Nanobody substitutions against an NfeD-like domain

The target is the NfeD-like C-terminal domain-containing protein from Nakamurella.

Target sequence: MTDSGAIGAVGTISIPTRGERGPGEVVLTLGGVRECYIADSDAPIERGQSVLVVDVAPHRHVTVVPWAGFPVPGAPVPQ

Starting nanobody, numbered sequentially along the chain: QVQLVESGGGLVQAGGSLRLSCGASGTTFRAVPMGWYRQASGKQRELVASILNSGDTNYADSVKGRFTISRDNAKNTVYLQMNSLKPEDTAVYYCKADLYVGTKKYDYWGQGTQVTVSS

Predicted starting complex, target first:
């Protein structure tokens, strides 16, 4: 339920991350269950922001990046 | 390093169906998200459908109800089931994957597969 299955999940920051200064927390819903994970990120991410899990580590740690949503249908894309 | 390989394109009559596949190779697959784009002659490339590892999906309005994106994480493969095809669906279809190495995102594109829908 917790480990590598979290990669690709979208969650909401519940305790702000501080980048190199320290982790925060993210709430993920995995298999219908909401749980908190310790969230690391390159740059600070504020409470309430959506994030994408890109890596996992032991002890309920995840690495996250900001998530701006799916690409917009019909928008031009670089070639 | 990472390669995306599309298959399943071809010529089909209007109203017909095709199933596209896109497999990722080269390393252990952690691409998020994955999706299908298309480019008709003389037009800009557009998003058709995308999917996260979680199974969450997004579709262009023009294909909703006709196309279905799905994903087999164990096989590192994404599929596009295209039903009720119309001539305006004629395009080169590209698979795209966003691969994260740490927190850095890298975009990978397939070579494309031609879909031609005749009346």
């Amino acid at each position: 339920m917790t480990d590598s299955g979290a990669i690709g999940a979208v969650g909401t920051i519940s305790i702000p991350t501080r980048g190199e200064r320290g982790p925060g927390e993210v709430v993920l819903t995995l298999g219908g269950v909401r749980e908190c994970y310790i969230a690391d990120s390159d740059a600070p991410i504020e409470r309430g922001q959506s994030v994408l899990v890109v890596d996992v580590a032991p002890h309920r740690h995840v690495t996250v990046v900001p998530w701006a949503g799916f690409p917009v249908p019909g928008a031009p894309v670089p070639q | 390093q990472v390669q995306l390989v599309e298959s399943g394109g071809g010529l089909v009559q209007a109203g017909g169906s095709l199933r596209l596949s896109c497999g990722a190779s080269g390393t252990t697959f952690r691409a998020v998200p994955m999706g299908w784009y298309r480019q008709a002659s003389g037009k800009q490339r557009e998003l058709v459908a995308s999917i996260l590892n979680s199974g969450d999906t997004n579709y262009a309005d023009s294909v909703k109800g006709r196309f279905t994106i799905s994903r087999d994480n164990a096989k590192n493969t994404v599929y596009l089931q295209m039903n009720s095809l119309k001539p305006e669906d004629t395009a080169v279809y590209y698979c795209k994957a966003d691969l994260y190495v740490g927190t850095k995102k890298y975009d990978y594109w397939g070579q494309g597969t031609q879909v031609t829908v005749s009346s």

Every structure and outcome here is a computed prediction, and nothing has been measured.

Q: What is the predicted verdict on P33I with T57Y?

A: Beneficial, and this mutant becomes the parent sequence. In CDR1, P33 makes no lasting contact, whereas I33 reaches the target's L52 and W67, hydrophobic partners that suit isoleucine. In CDR2, Y57 only grazes target F70, as threonine does. The binder's R30 loses a salt bridge to target D55. Neither substitution can take sole credit.

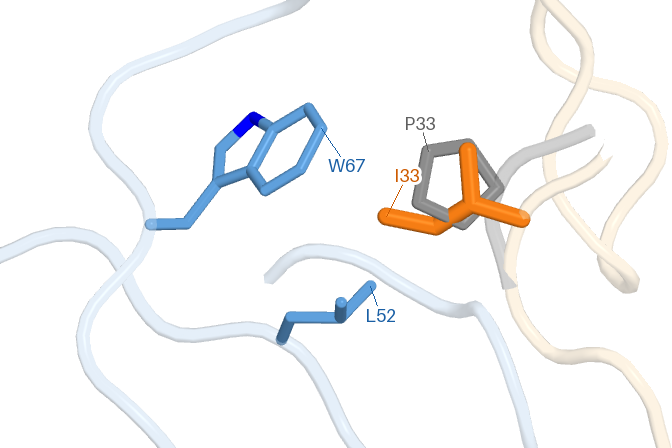
P33I beside target L52 and W67, with the old side chain in gray, the new one in orange and target residues in blue. These views use one predicted model apiece and draw its polar contacts as dashes; a bond that most other predictions lack is treated as absent in the text.

Q: Would Y57T be expected to strengthen the binder's grip?

A: No, the predicted grip weakens, so Y57 stays. This reversal shows that tyrosine contributes alongside I33. Both side chains merely brush target F70, so the contacts don't say why.

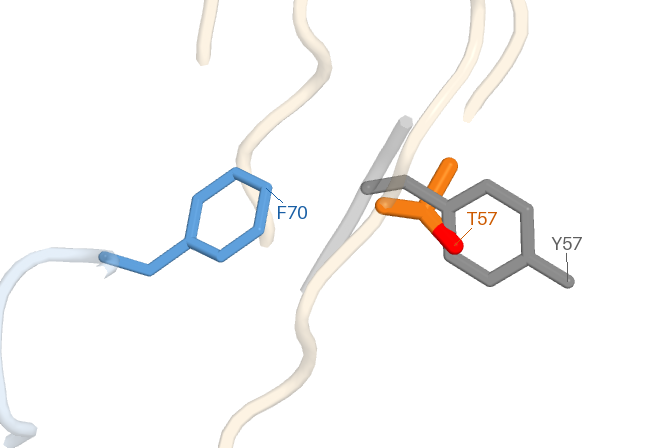
Y57T with target F70.

Q: Does N53R make this a better binder in the model?

A: Yes, and it is carried forward. In CDR2, N53 lies against target I7 and hydrogen-bonds to its backbone. Arginine still touches I7 but bonds to the backbone of S4, in a target helix. Its length probably lets it offer a greasy stem to one residue and a polar tip to the other.

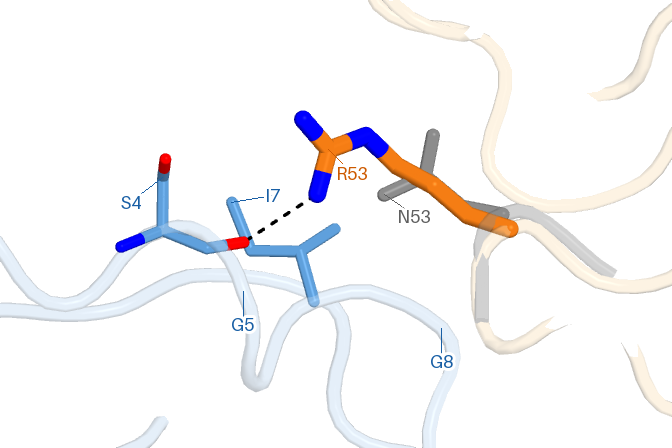
N53R with target S4, G5, I7 and G8.

Q: What is the computed verdict on S50L?

A: Neutral, so the parent sequence stands. At this CDR2 position, leucine adds target P71 to serine's contact with F70. Meanwhile, binder L47 loses target P73, and the binder's L52 loses the target's L52. The gain and losses may cancel.

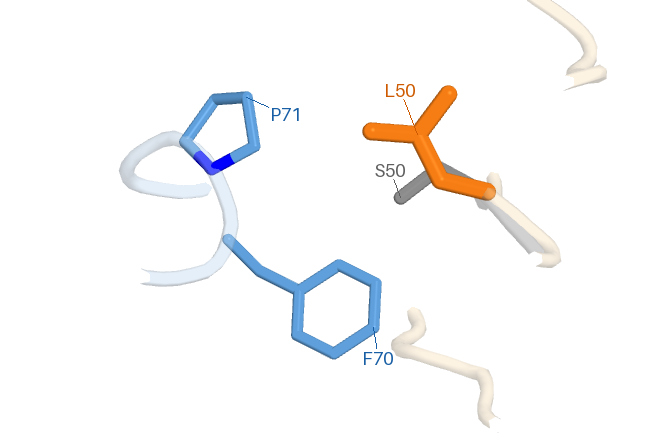
S50L with target F70 and P71.

Q: Would R30M tighten the modelled grip?

A: No, predicted binding stays roughly where it is, and R30 remains. This CDR1 arginine only skims target S4 and I7, and methionine finds no consistent partner. There seems to be little here to lose.

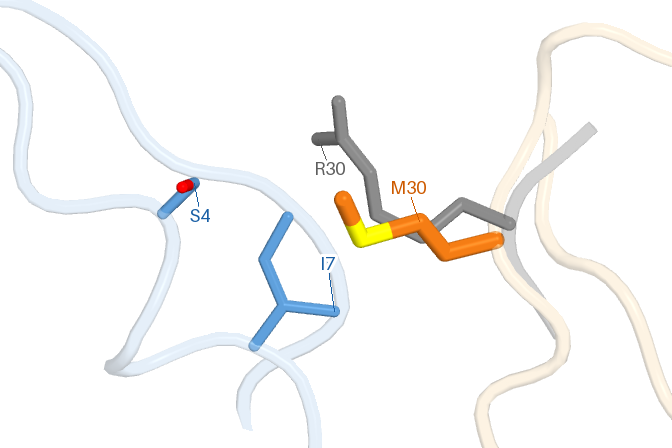
R30M with target S4 and I7.

Q: Do R30D and Y57T together make a better predicted binder?

A: No, a worse one, and both are dropped. Aspartate gives up arginine's faint contacts with target S4 and I7, while position 57 still grazes F70. Y57T already hurts by itself, so the charge reversal need not be at fault.

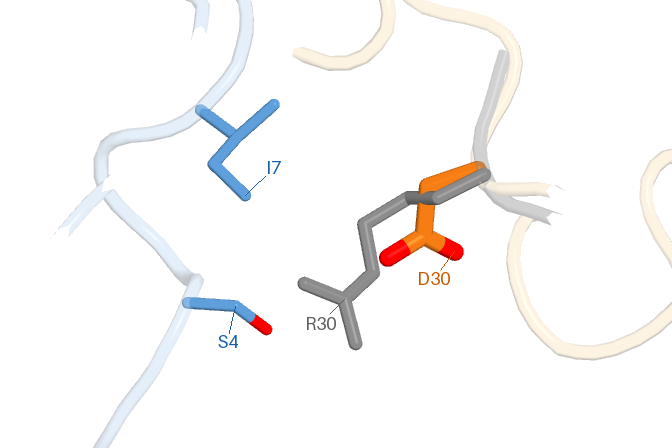
R30D with target S4 and I7.

Q: What is the model's verdict on S54A?

A: Beneficial, and it joins the parent sequence. In CDR2, serine touches target A9 and hydrogen-bonds to the G8 backbone. Alanine gives up that bond and nestles against both residues. A small nonpolar group may fit this stretch of strand better than a hydroxyl.

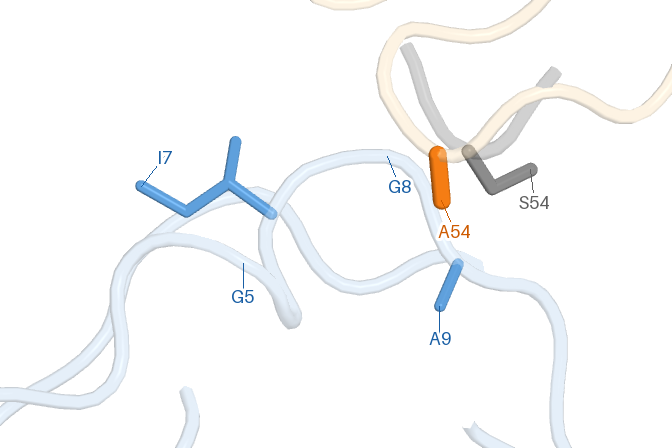
S54A with target G5, I7, G8 and A9.

Q: Would N58V strengthen the predicted hold on the target?

A: No, it weakens it and is set aside. Valine keeps asparagine's contact with target F70 and adds P73, a sensible nonpolar match. Elsewhere in CDR2, however, R53 trades target I7 for A9, and A54 loses its snug fit against G8 and A9. Those losses may outweigh the gain.

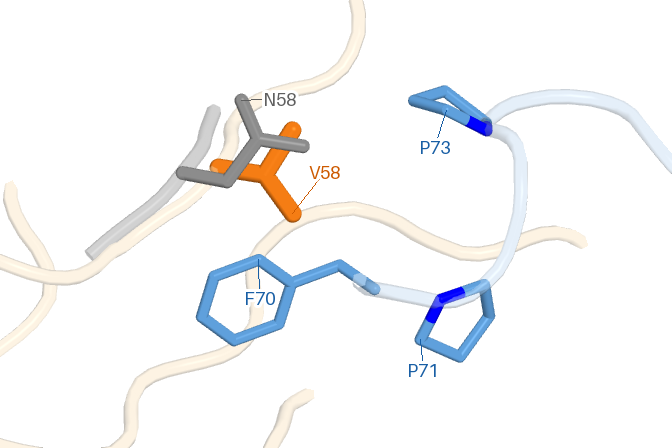
N58V with target F70, P71 and P73.

Q: Does N58V paired with A31I make a better binder, as computed?

A: Yes, and both enter the parent sequence. V58 again meets target F70 and P73, this time without the losses at 53 and 54. Framework residues Q44, E46 and L47 pick up target P76, G74 and P73, though I33 loses target L52. A31I is what separates this mutant from the previous one, yet neither residue at 31 holds a contact. Its effect is presumably indirect, perhaps through the shape of CDR1.

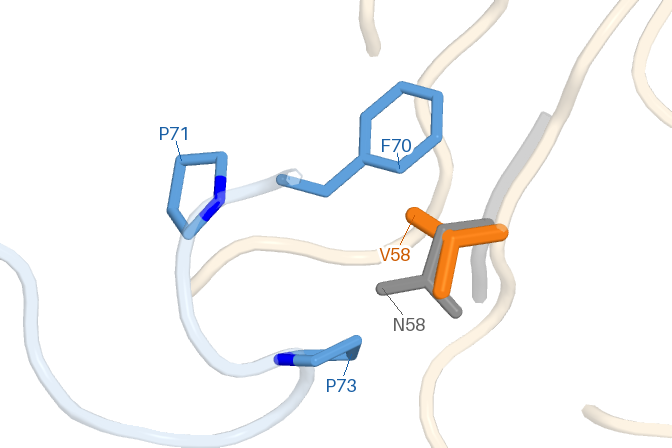
N58V with target F70, P71 and P73.

Q: What is the predicted verdict on A54Y?

A: Strongly detrimental, so alanine stays. In the parent sequence, A54 touches target A9 and shares a backbone-to-backbone hydrogen bond with G8. Tyrosine touches G5, G8, A9 and L30 and bonds to the G5 backbone instead. Next door, R53 loses its S4 bond and its fit against I7, though it bonds to the I7 backbone. The large ring probably unseats the loop.

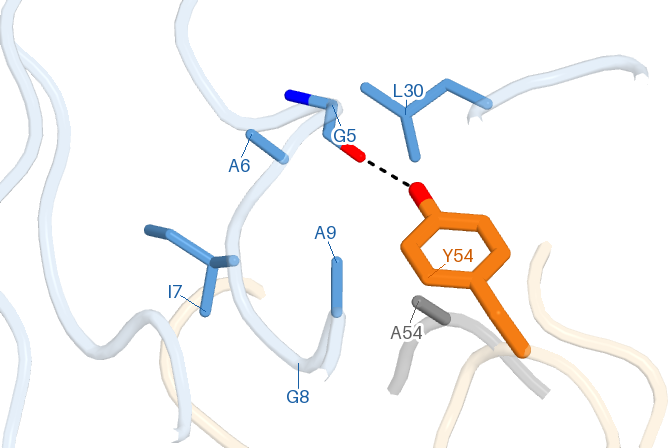
A54Y with target G5, A6, I7, G8, A9 and L30.

Q: Would R53P be predicted to firm up the grip?

A: No, it weakens it greatly and is discarded. Proline touches target G8 in place of arginine's I7 contact and S4 bond, and A54 loses its backbone bond to G8. Proline has no hydrogen-bond donor and constrains the backbone, and both could matter. The return of the salt bridge from R30 to target D55 does not compensate.

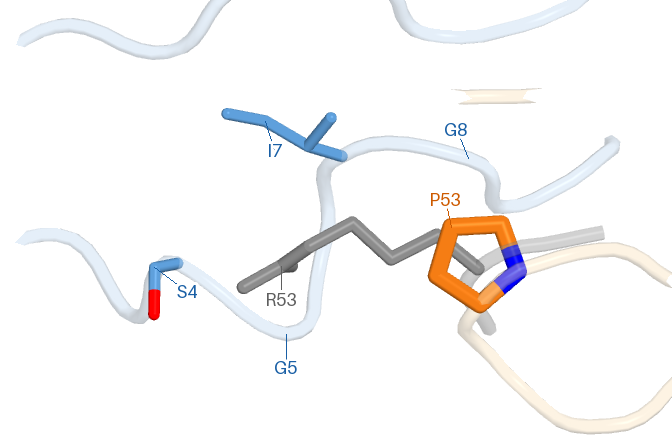
R53P with target S4, G5, I7 and G8.

Q: Do L52V and R53F improve the binder in the model?

A: No, they make it far worse, and neither is kept. The binder's L52, in CDR2, rests against the target's L52, W67 and F70. Shorter valine retains only F70 and adds G8. F53 still meets I7 but cannot bond to S4, and the bond from A54 to G8 disappears. Either substitution could be responsible.

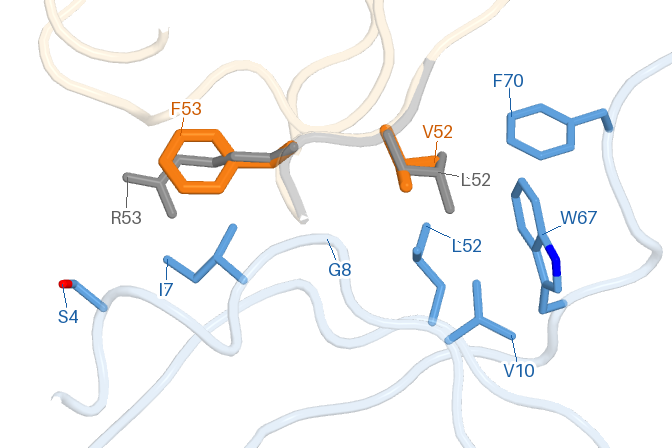
L52V and R53F with target S4, I7, G8, V10, L52, W67 and F70.

Q: What is the computed verdict on R53L with D56Y?

A: Strongly detrimental, and the parent sequence stands. D56 lies at the fringe of target V10 and F70, while tyrosine reaches A9 and bonds to the V10 backbone. Leucine keeps the I7 contact, but the bonds to S4 and G8 are lost again. The pattern suggests that position 53 needs more than hydrophobic bulk, although D56Y may share the blame.

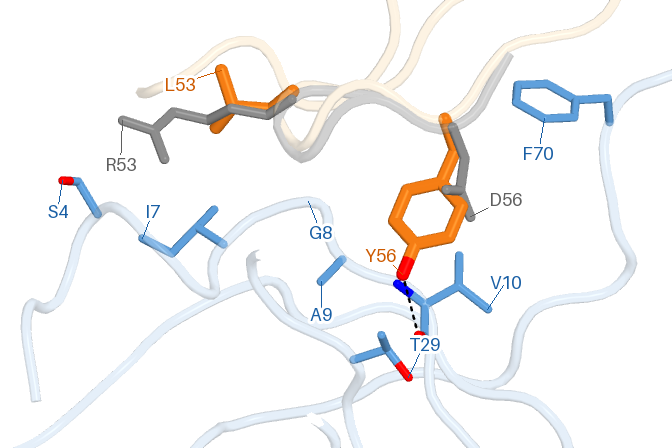
R53L and D56Y with target S4, I7, G8, A9, V10, T29 and F70.

Q: Would I51V strengthen binding in the prediction?

A: No, it stays about level, and I51 remains. Both residues hardly reach target F70, so trimming one carbon from this CDR2 side chain leaves the interface much the same.

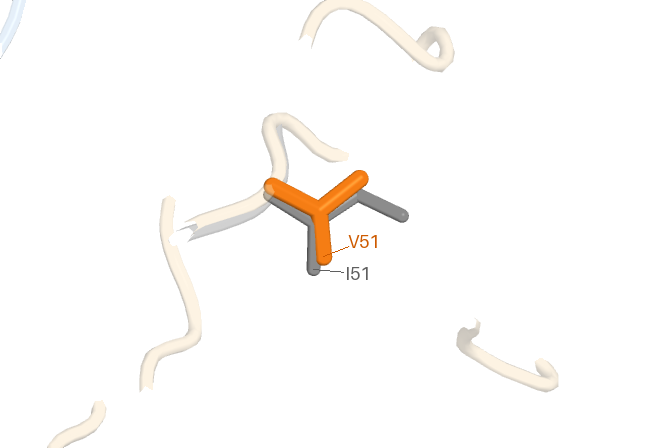
I51V, with no target residue close enough to be drawn.

Q: Does L52T with V58L give a better modelled binder?

A: No, a worse one, so both are dropped. L58 touches target F70 and P73 just as valine does. T52 keeps F70 and bonds to the G8 backbone, but leaves the target's L52 and W67, while A54 loses its own G8 bond. A small polar residue seems a poor match for this hydrophobic patch, though the two substitutions are not separated.

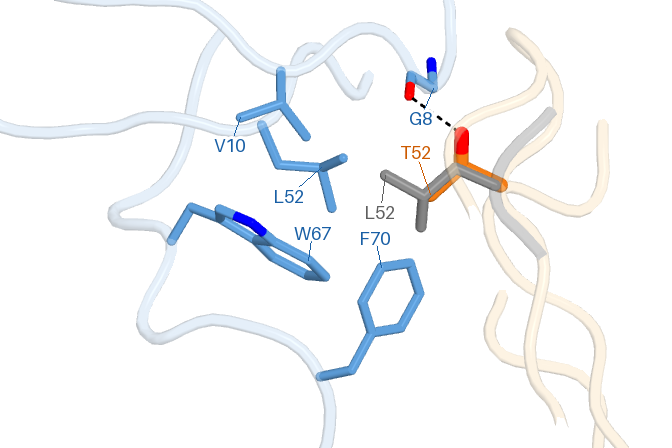
L52T with target G8, V10, L52, W67 and F70.

Q: What is the model's verdict on R30T with Y59S?

A: Neutral, and neither is adopted. R30 now rests against target S4 and I7, and threonine keeps only I7. At 59 in CDR2, tyrosine and serine alike just brush target P73. Both positions look tolerant.

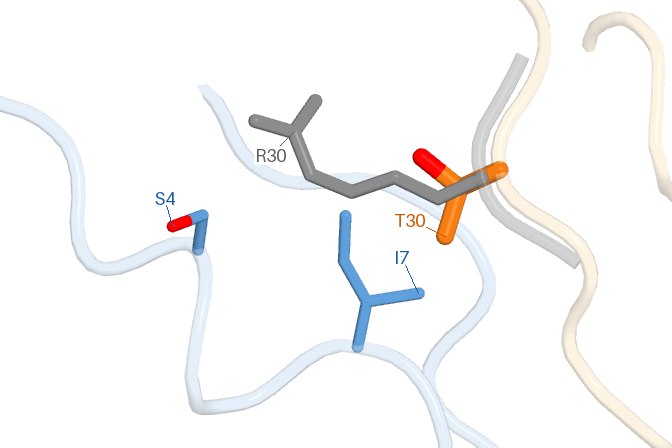
R30T with target S4 and I7.

Q: Would S50G with G102L be expected to strengthen the grip?

A: No, the predicted grip is far weaker, and the parent sequence stays. Glycine loses most of serine's contact with target F70, while position 102 in CDR3 only skims target V54 either way. The binder shifts, and framework Y37, Q44 and E46 lose target V77, P76 and G74, despite new contacts from I33 and Y37. Removing or adding a side chain can alter a loop's flexibility, so either substitution might drive the shift.

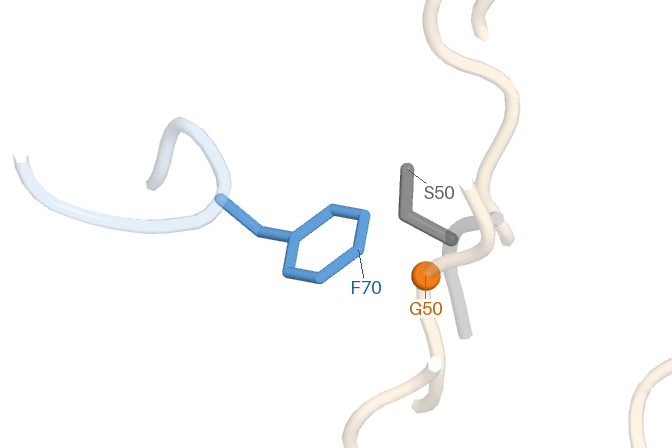
S50G with target F70.

Q: Does L52I make this a better predicted binder?

A: No, a far worse one, and leucine stays. Isoleucine keeps target W67 and F70 but misses the target's L52. The S50L mutant loses that contact harmlessly, so it cannot be the whole explanation. Branching next to the backbone, shared with valine and threonine, may suit this spot poorly.

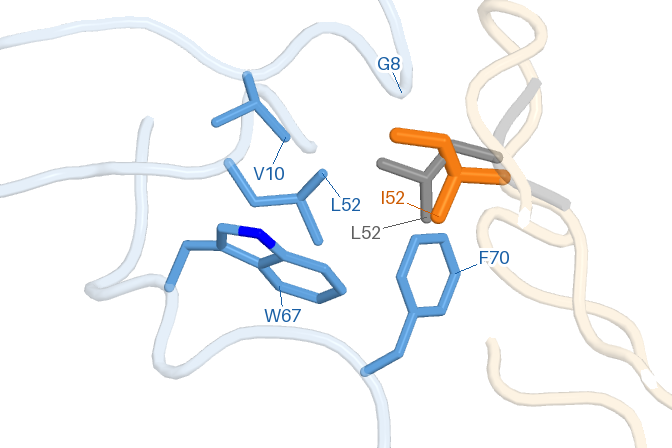
L52I with target G8, V10, L52, W67 and F70.

The best design combines A31I, P33I, N53R, S54A, T57Y and N58V. It is predicted to be far better than the start, with a confidently modelled interface.

Final sequence: QVQLVESGGGLVQAGGSLRLSCGASGTTFRIVIMGWYRQASGKQRELVASILRAGDYVYADSVKGRFTISRDNAKNTVYLQMNSLKPEDTAVYYCKADLYVGTKKYDYWGQGTQVTVSS

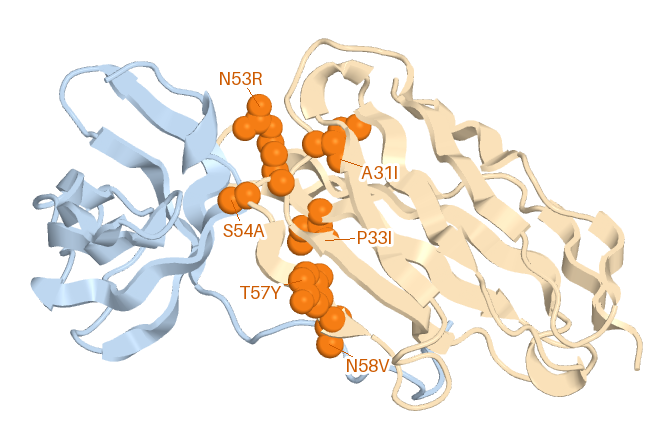
The final complex, with the target in pale blue, the binder in pale orange and side chains that differ from the start as orange spheres.

The predictions favor a binder whose CDR2 fits this target closely. They prefer leucine at 52 against the target's L52, W67 and F70, arginine at 53 spanning I7 and the S4 backbone, and a small alanine at 54 beside G8 and A9. Tyrosine at 57 helps for reasons the contacts don't reveal, and valine at 58, against F70 and P73, is favored in company with I31.

Around that core, binder I33 meets target W67, and the framework lies along the target's loop from P71 to V77. In CDR3, Y100 covers target L52, V54 and V65, and T103 hydrogen-bonds to D42, though neither is varied here. Binder positions 30, 51 and 59 appear forgiving.

The predictions argue against residues that branch next to the backbone at 52, proline or purely hydrophobic side chains at 53, a bulky ring at 54, and S50G paired with G102L. They also discourage adding contacts at the expense of the backbone hydrogen bonds to target S4 and G8.